The target is an anti-sigma factor antagonist from Clostridiaceae, possibly a single domain of it: MIIETYIQEHIKIVKISGEVNFENYREFGEGLMRSIKGSHNILLDLEGLTYLNSMGLSCIVKAYAFVKKDKRDFKLCALKEPIKKLFTITKLDKMIALYETLEDARSAYKK

The starting design is a 64-residue minibinder: MDENEYLLELIKALKDDLKDDIDKDDDDDDDFDMKEYLEYLQDAAKEIMEKLKKKKKKKKKLKK

Predicted complex (target, then binder):
Amino acid sequence: MIIETYIQEHIKIVKISGEVNFENYREFGEGLMRSIKGSHNILLDLEGLTYLNSMGLSCIVKAYAFVKKDKRDFKLCALKEPIKKLFTITKLDKMIALYETLEDARSAYKK
Amino acid sequence: MDENEYLLELIKALKDDLKDDIDKDDDDDDDFDMKEYLEYLQDAAKEIMEKLKKKKKKKKKLKK
């Protein structure tokens, strides 16, 4: 599992690739929390995410809660269908803005 | 193997983990309220449990 970050047009993009499972969810959670610190609005790019368990999903919820408490926006994009289903079943799709593509999410951030 | 059983276990595990991280700091429910989200998770689990109960009853009636 790899986390890559970069800033474009005042948005911090956090790209997650690989699998989040029982063996690495702590590393994922720590890396994600470190990635979302600061003052930027956050866009998680999940195109490379192929597997996510309940512990990984919890890490994302905690990150979302932190960013929203900090009065910043937190959006997701490019969820593969199995991952998207996890968000639907857990009602996260009602609370977190999900977009089909990186471009759609970036457009939503533009004024 | 059963998708509904998997989803139920996933929801329970998520709820338990988030519940352990809830601080008693319940002041401002501005943009995100973790306690409210946990209620949504409980409701989702109840819906799946009802599906599992109906499946078991239907299976029992179809037995020779």

Two binder helices lie against the target. The first sets L10, L14 and L18 along the target's helix from S54 to K62. The second brings F32 to the target's Y64 and A65, and Y37 and L41 to its T90. Acidic binder residues pair with target lysines around the edges.

All structures and effects described here are a model's predictions and have not been verified by experiment. Each round mutates the binder and is compared with the best design so far.

## Round 1: L7D

L7 rests against the target's I89. What happens when it becomes a short, charged aspartate? Predicted affinity is essentially unchanged, and leucine stays. D7 still touches I89, and the binder's L10 gains contact with the target's I89 and T90, perhaps offsetting lost polar contacts at binder E3 and D17.

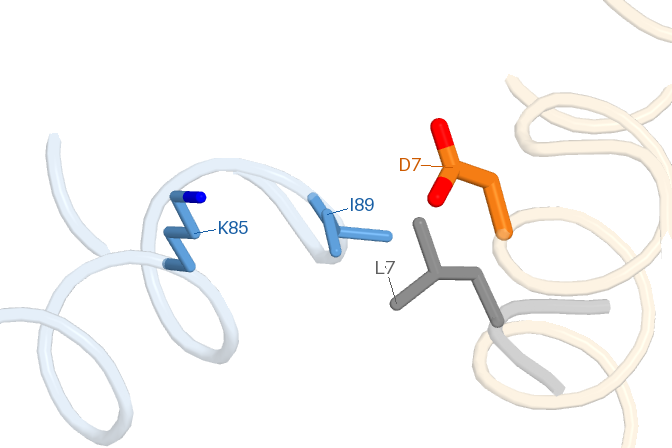
L7D beside target K85 and I89, with the old side chain gray, the new one orange and target residues blue. These views use one predicted model apiece and draw its polar contacts as dashes; some don't hold up in repeat predictions, and the text doesn't count them.

## Round 2: L14A

L14 packs against the target's L57, S58 and T90. How does alanine fare here? It is far less likely to bind, by the model, which finds no reliable placement for the binder. A methyl group probably leaves a hollow where leucine bridged two target helices.

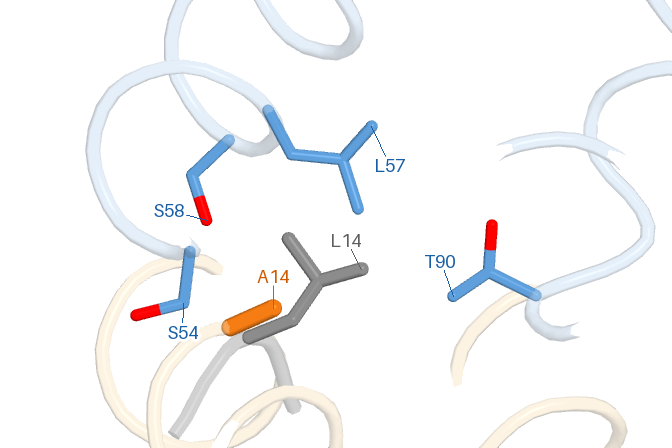
L14A with target S54, L57, S58 and T90.

## Round 3: A44P

A44, in the second helix, just grazes the target's I89 and K91. What does proline do there? The calculation disfavors it, and the binding pose becomes uncertain. Proline lacks a backbone amide hydrogen and may distort the helix that carries the binder's Y37 and L41.

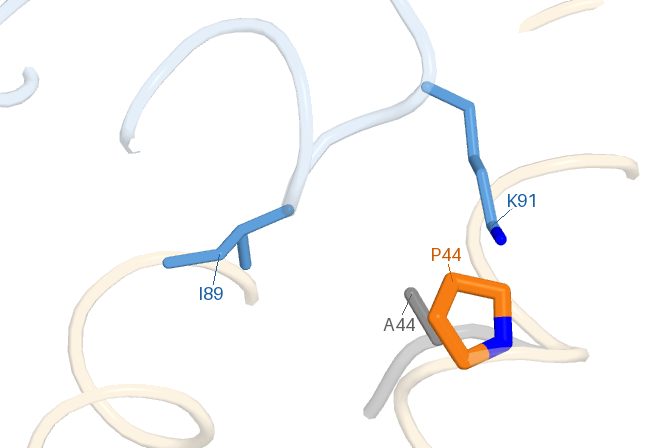
A44P with target I89 and K91.

## Round 4: L41Y

L41 sits on the target's T90. How does a tyrosine ring compare? Predicted affinity decreases sharply, and no convincing pose emerges. The site may call for a compact, nonpolar side chain, whereas tyrosine is long, rigid and polar at its tip.

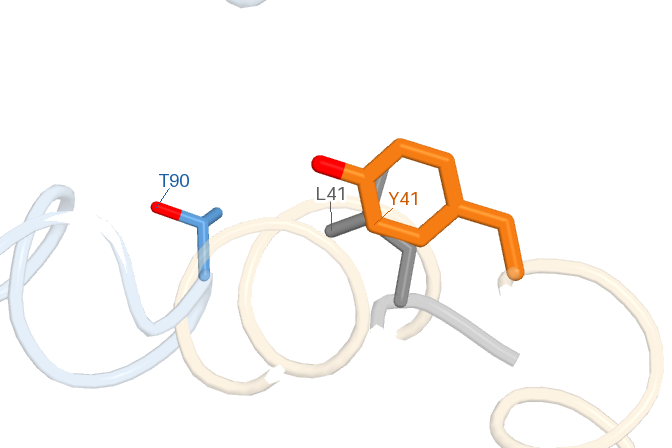
L41Y, laid onto the earlier design's pose, with target T90.

## Round 5: E3K

E3 forms a salt bridge with the target's K85. What follows from reversing its charge? The mutation is expected to reduce affinity. K3 lies close to K85, so attraction has probably turned into repulsion.

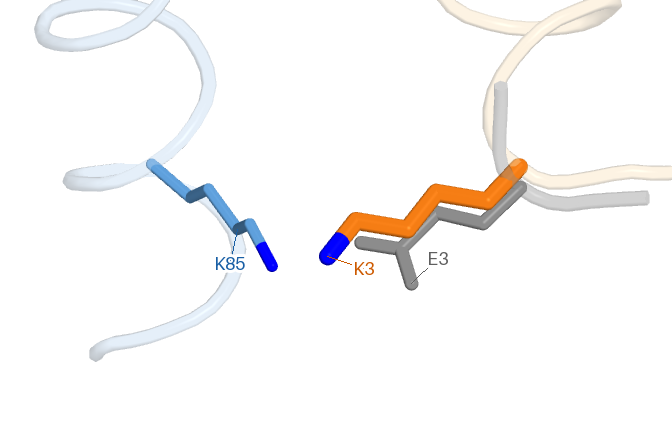
E3K with target K85.

## Round 6: I11F+D31Y+E47D

I11 contacts the target's I89, D31 its K68, and E47 brushes its K91. How do two aromatic rings and a shorter acid fare together? The combination is less likely to bind, by the model.

F11 reaches the target's I89 and T90, Y31 shifts to its K69, and D47 has no lasting contact. Binder L10 and Y40 gain contacts, but Y37 loses target V61, L41 loses target T90, and D21 loses its salt bridge. This rearrangement may be the cost, though no single mutation can be blamed.

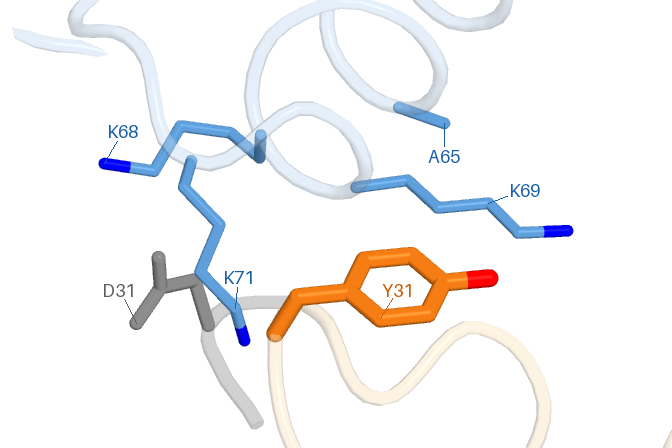
D31Y with target A65, K68, K69 and K71.

## Round 7: D25N

D25, in the binder's loop, pairs with the target's K69. What is the effect of neutralizing it? Predicted affinity holds about level, and the mutation is not kept. N25 no longer touches the target consistently, suggesting that the salt bridge is worth little, as is common for pairs exposed to water.

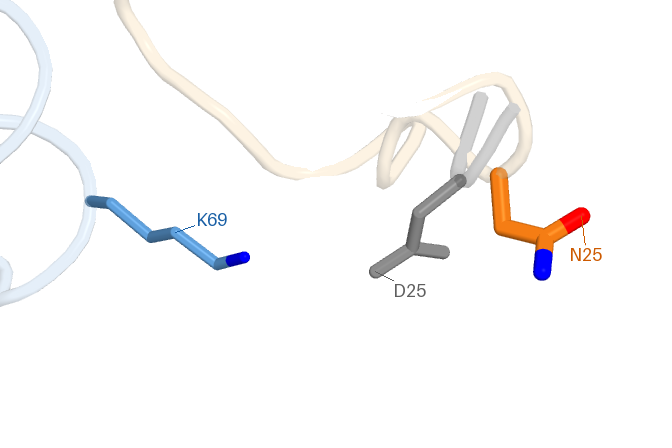
D25N with target K69.

## Round 8: L14E

How does glutamate do in place of L14, against the target's L57, S58 and T90? The calculation strongly disfavors it and cannot settle on a pose. Glutamate has more reach than alanine, but probably buries a charge with no partner where nonpolar packing is needed.

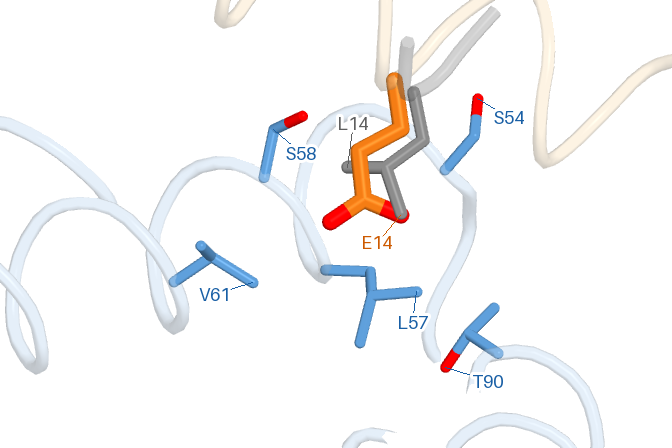
L14E with target S54, L57, S58, V61 and T90.

## Round 9: D21E

D21 lies against the target's K62 and forms a salt bridge with it. What does one extra carbon change? The design is about as likely to bind as before, by the model, so aspartate remains. E21 keeps the packing but loses the bridge, another charge pair that seems dispensable.

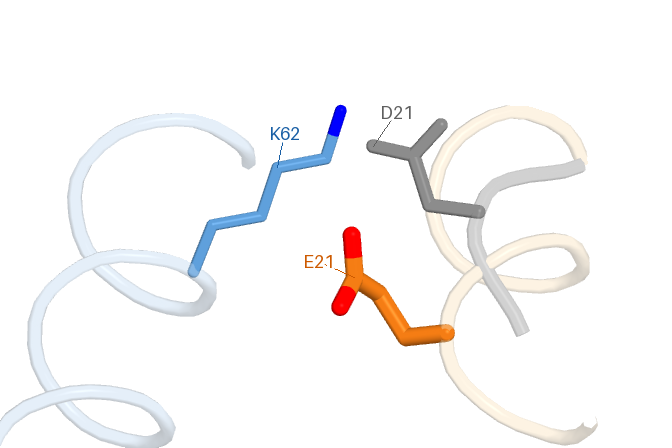
D21E with target K62.

## Round 10: L14F

Phenylalanine is nonpolar like leucine, but larger. How does it fare at L14's spot among the target's L57, S58 and T90? It is expected to reduce affinity greatly, and the model cannot place the binder with confidence. With smaller, charged and larger replacements all disfavored, the site seems to select for leucine's shape as well as its greasiness.

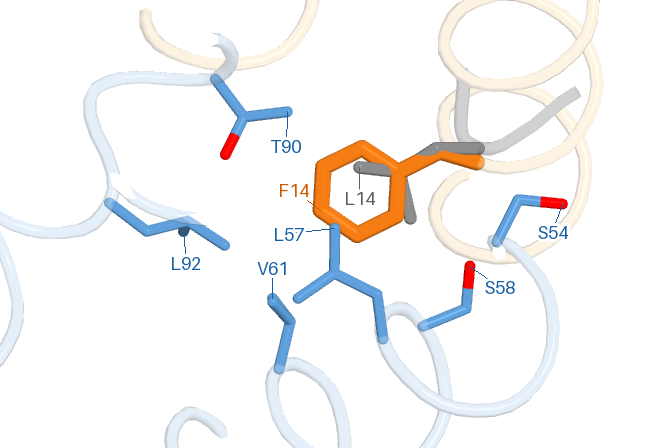
L14F with target S54, L57, S58, V61, T90 and L92.

## Round 11: L41F

What if L41, on the target's T90, receives a ring without tyrosine's hydroxyl? Predicted affinity again decreases steeply, with no dependable pose. The hydroxyl alone therefore cannot explain round 4, and both rings are probably too bulky.

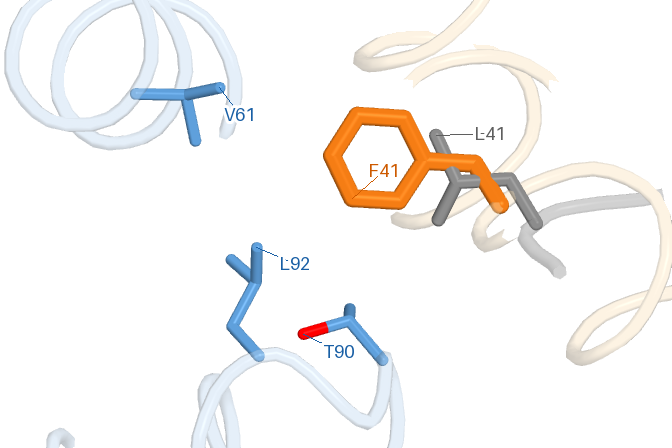
L41F with target V61, T90 and L92.

## Round 12: A13L+F32E+L41Q

A13 skims the target's S54, F32 covers its V61, Y64, A65, K68 and M95, and L41 meets its T90. What comes of enlarging the first and making the other two polar? The variant is much less likely to bind, by the model, and its placement is unresolved. Losing two nonpolar contacts is a plausible cause, but the three effects cannot be separated.

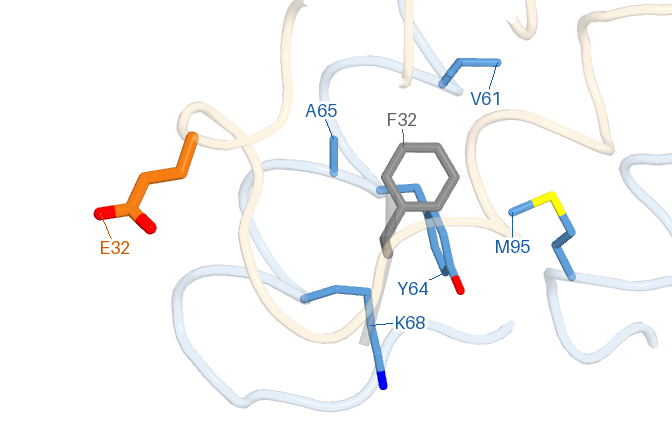
F32E, laid onto the earlier design's pose, with target V61, Y64, A65, K68 and M95.

## Round 13: L7Y

How does tyrosine compare with L7, which touches the target's I89? Predicted affinity increases, and this becomes the best design so far. Y7 keeps I89 and also lies against the target's K85. Since aspartate was tolerated here, leucine probably contributed little, while the ring covers additional surface. The binder's E3 loses its bridge to K85, which suggests that repulsion mattered more than the missing bridge in round 5.

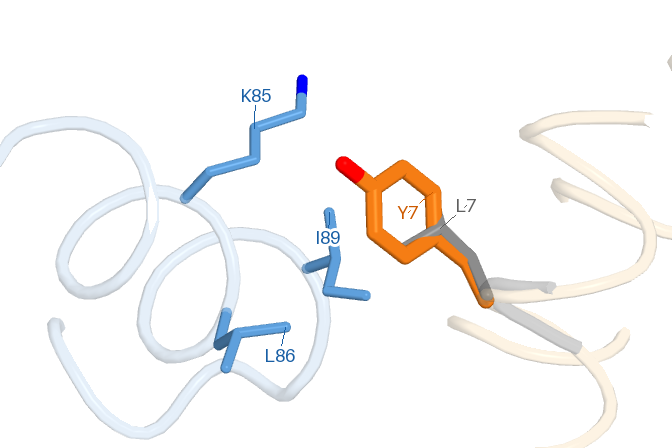
L7Y with target K85, L86 and I89.

## Round 14: D30P

D30, near the start of the second helix, only brushes the target's K68, K69 and K71. What does proline do here? The calculation is indifferent, and the mutation is set aside. P30 makes no sustained target contact. Unlike position 44, this one is in a helix's first turn, where proline is usually tolerated.

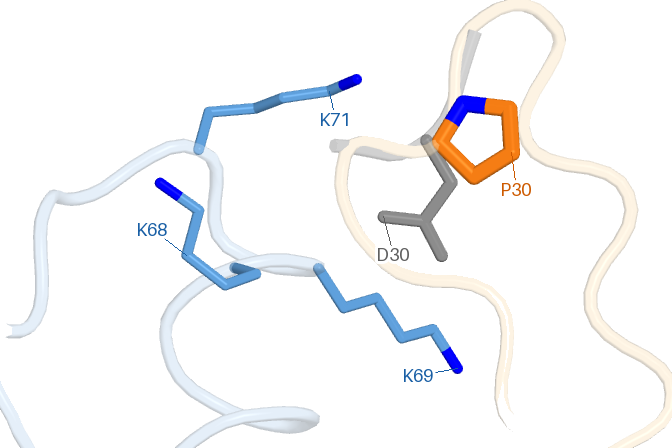
D30P with target K68, K69 and K71.

## Round 15: L10F

L10 leans on the target's S54. What happens with phenylalanine in its place? The mutation is expected to enhance affinity and joins Y7 in the best design so far. F10 contacts the target's N53, S54, L57, L86 and T90, apparently filling a recess that leucine left partly empty.

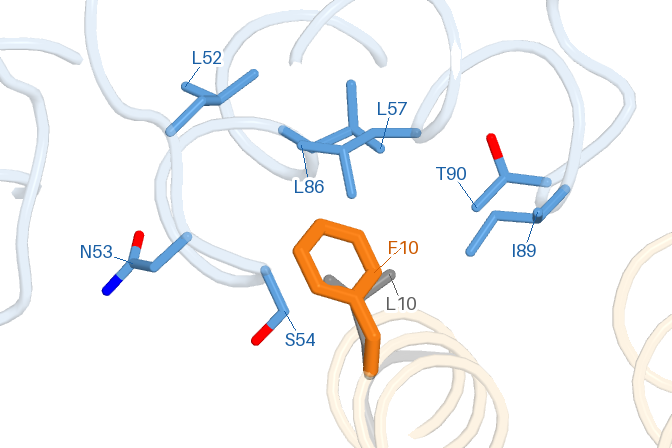
L10F with target L52, N53, S54, L57, L86, I89 and T90.

## Round 16: L18Y

L18 fits against the target's S58, V61 and K62. How does tyrosine fare there? Predicted affinity decreases heavily. Y18 finds no stable contact, while binder D17 loses the target's M55 and S58, and binder D21 its K62. The ring probably cannot fit and pushes this end of the helix away.

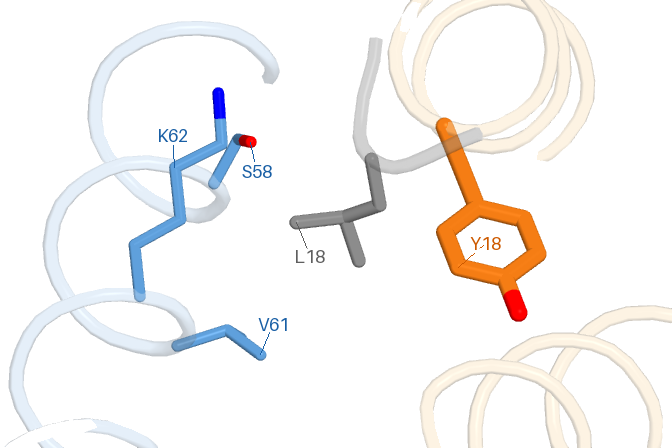
L18Y with target S58, V61 and K62.

## Round 17: D30V+D33I+Y40L

In the best design so far, D30 touches the target's K69, D33 has no regular contact, and Y40 rests on the target's M95. What happens when all three become aliphatic? The calculation favors the set, and it is kept.

V30 packs against the target's A65 and K69, I33 against its Y64, A65, K68 and K69, and L40 retains M95. Binder D27 and D29 also engage target K69, and Y37 adds a hydrogen bond to target T90, although L18 loses target K62 and M34 loses target V61. Broader nonpolar coverage around A65 may explain the gain, but none of the three mutations was tried alone.

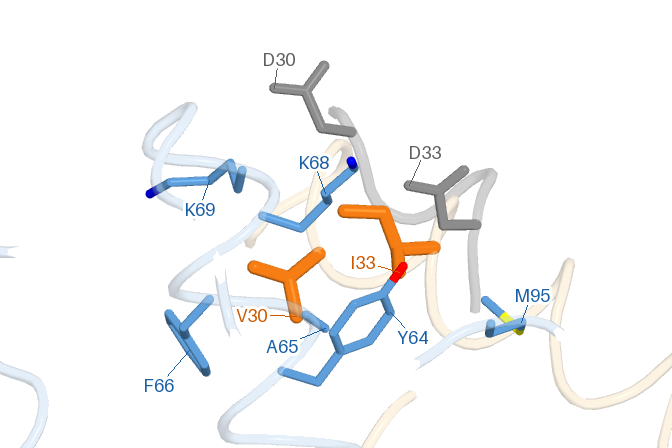
D33I and D30V with target Y64, A65, F66, K68, K69 and M95.

## What this target wants

The best design overall carries L7Y+L10F+D30V+D33I+Y40L: MDENEYYLEFIKALKDDLKDDIDKDDDDDVDFIMKEYLELLQDAAKEIMEKLKKKKKKKKKLKK

By the model, it is far more likely to bind than the starting design, and its interface is predicted with confidence.

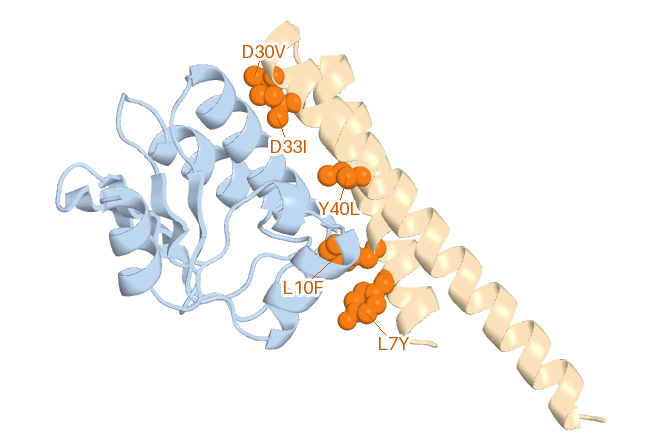
The final complex, with the target pale blue, the binder pale orange and the side chains that differ from the start as orange spheres.

The predictions favor a closely fitted nonpolar core, with leucine at binder positions 14, 18 and 41 against the target's L57, S58, V61 and T90. Binder Y37, never mutated, adds packing and hydrogen bonds at T90. Aromatic rings are favored where there seems to be room: at binder position 10, by the target's L57 and L86, and at position 7, over its K85 and I89. Aliphatic side chains at binder positions 30, 33 and 40 are favored as a group, covering the target's A65, neighboring lysines and M95.

Individual salt bridges at the rim appear to matter little. The calculations argue against rings at binder positions 14, 18 and 41, a small or charged residue at 14, proline in the middle of the second helix, and a positive charge facing the target's K85.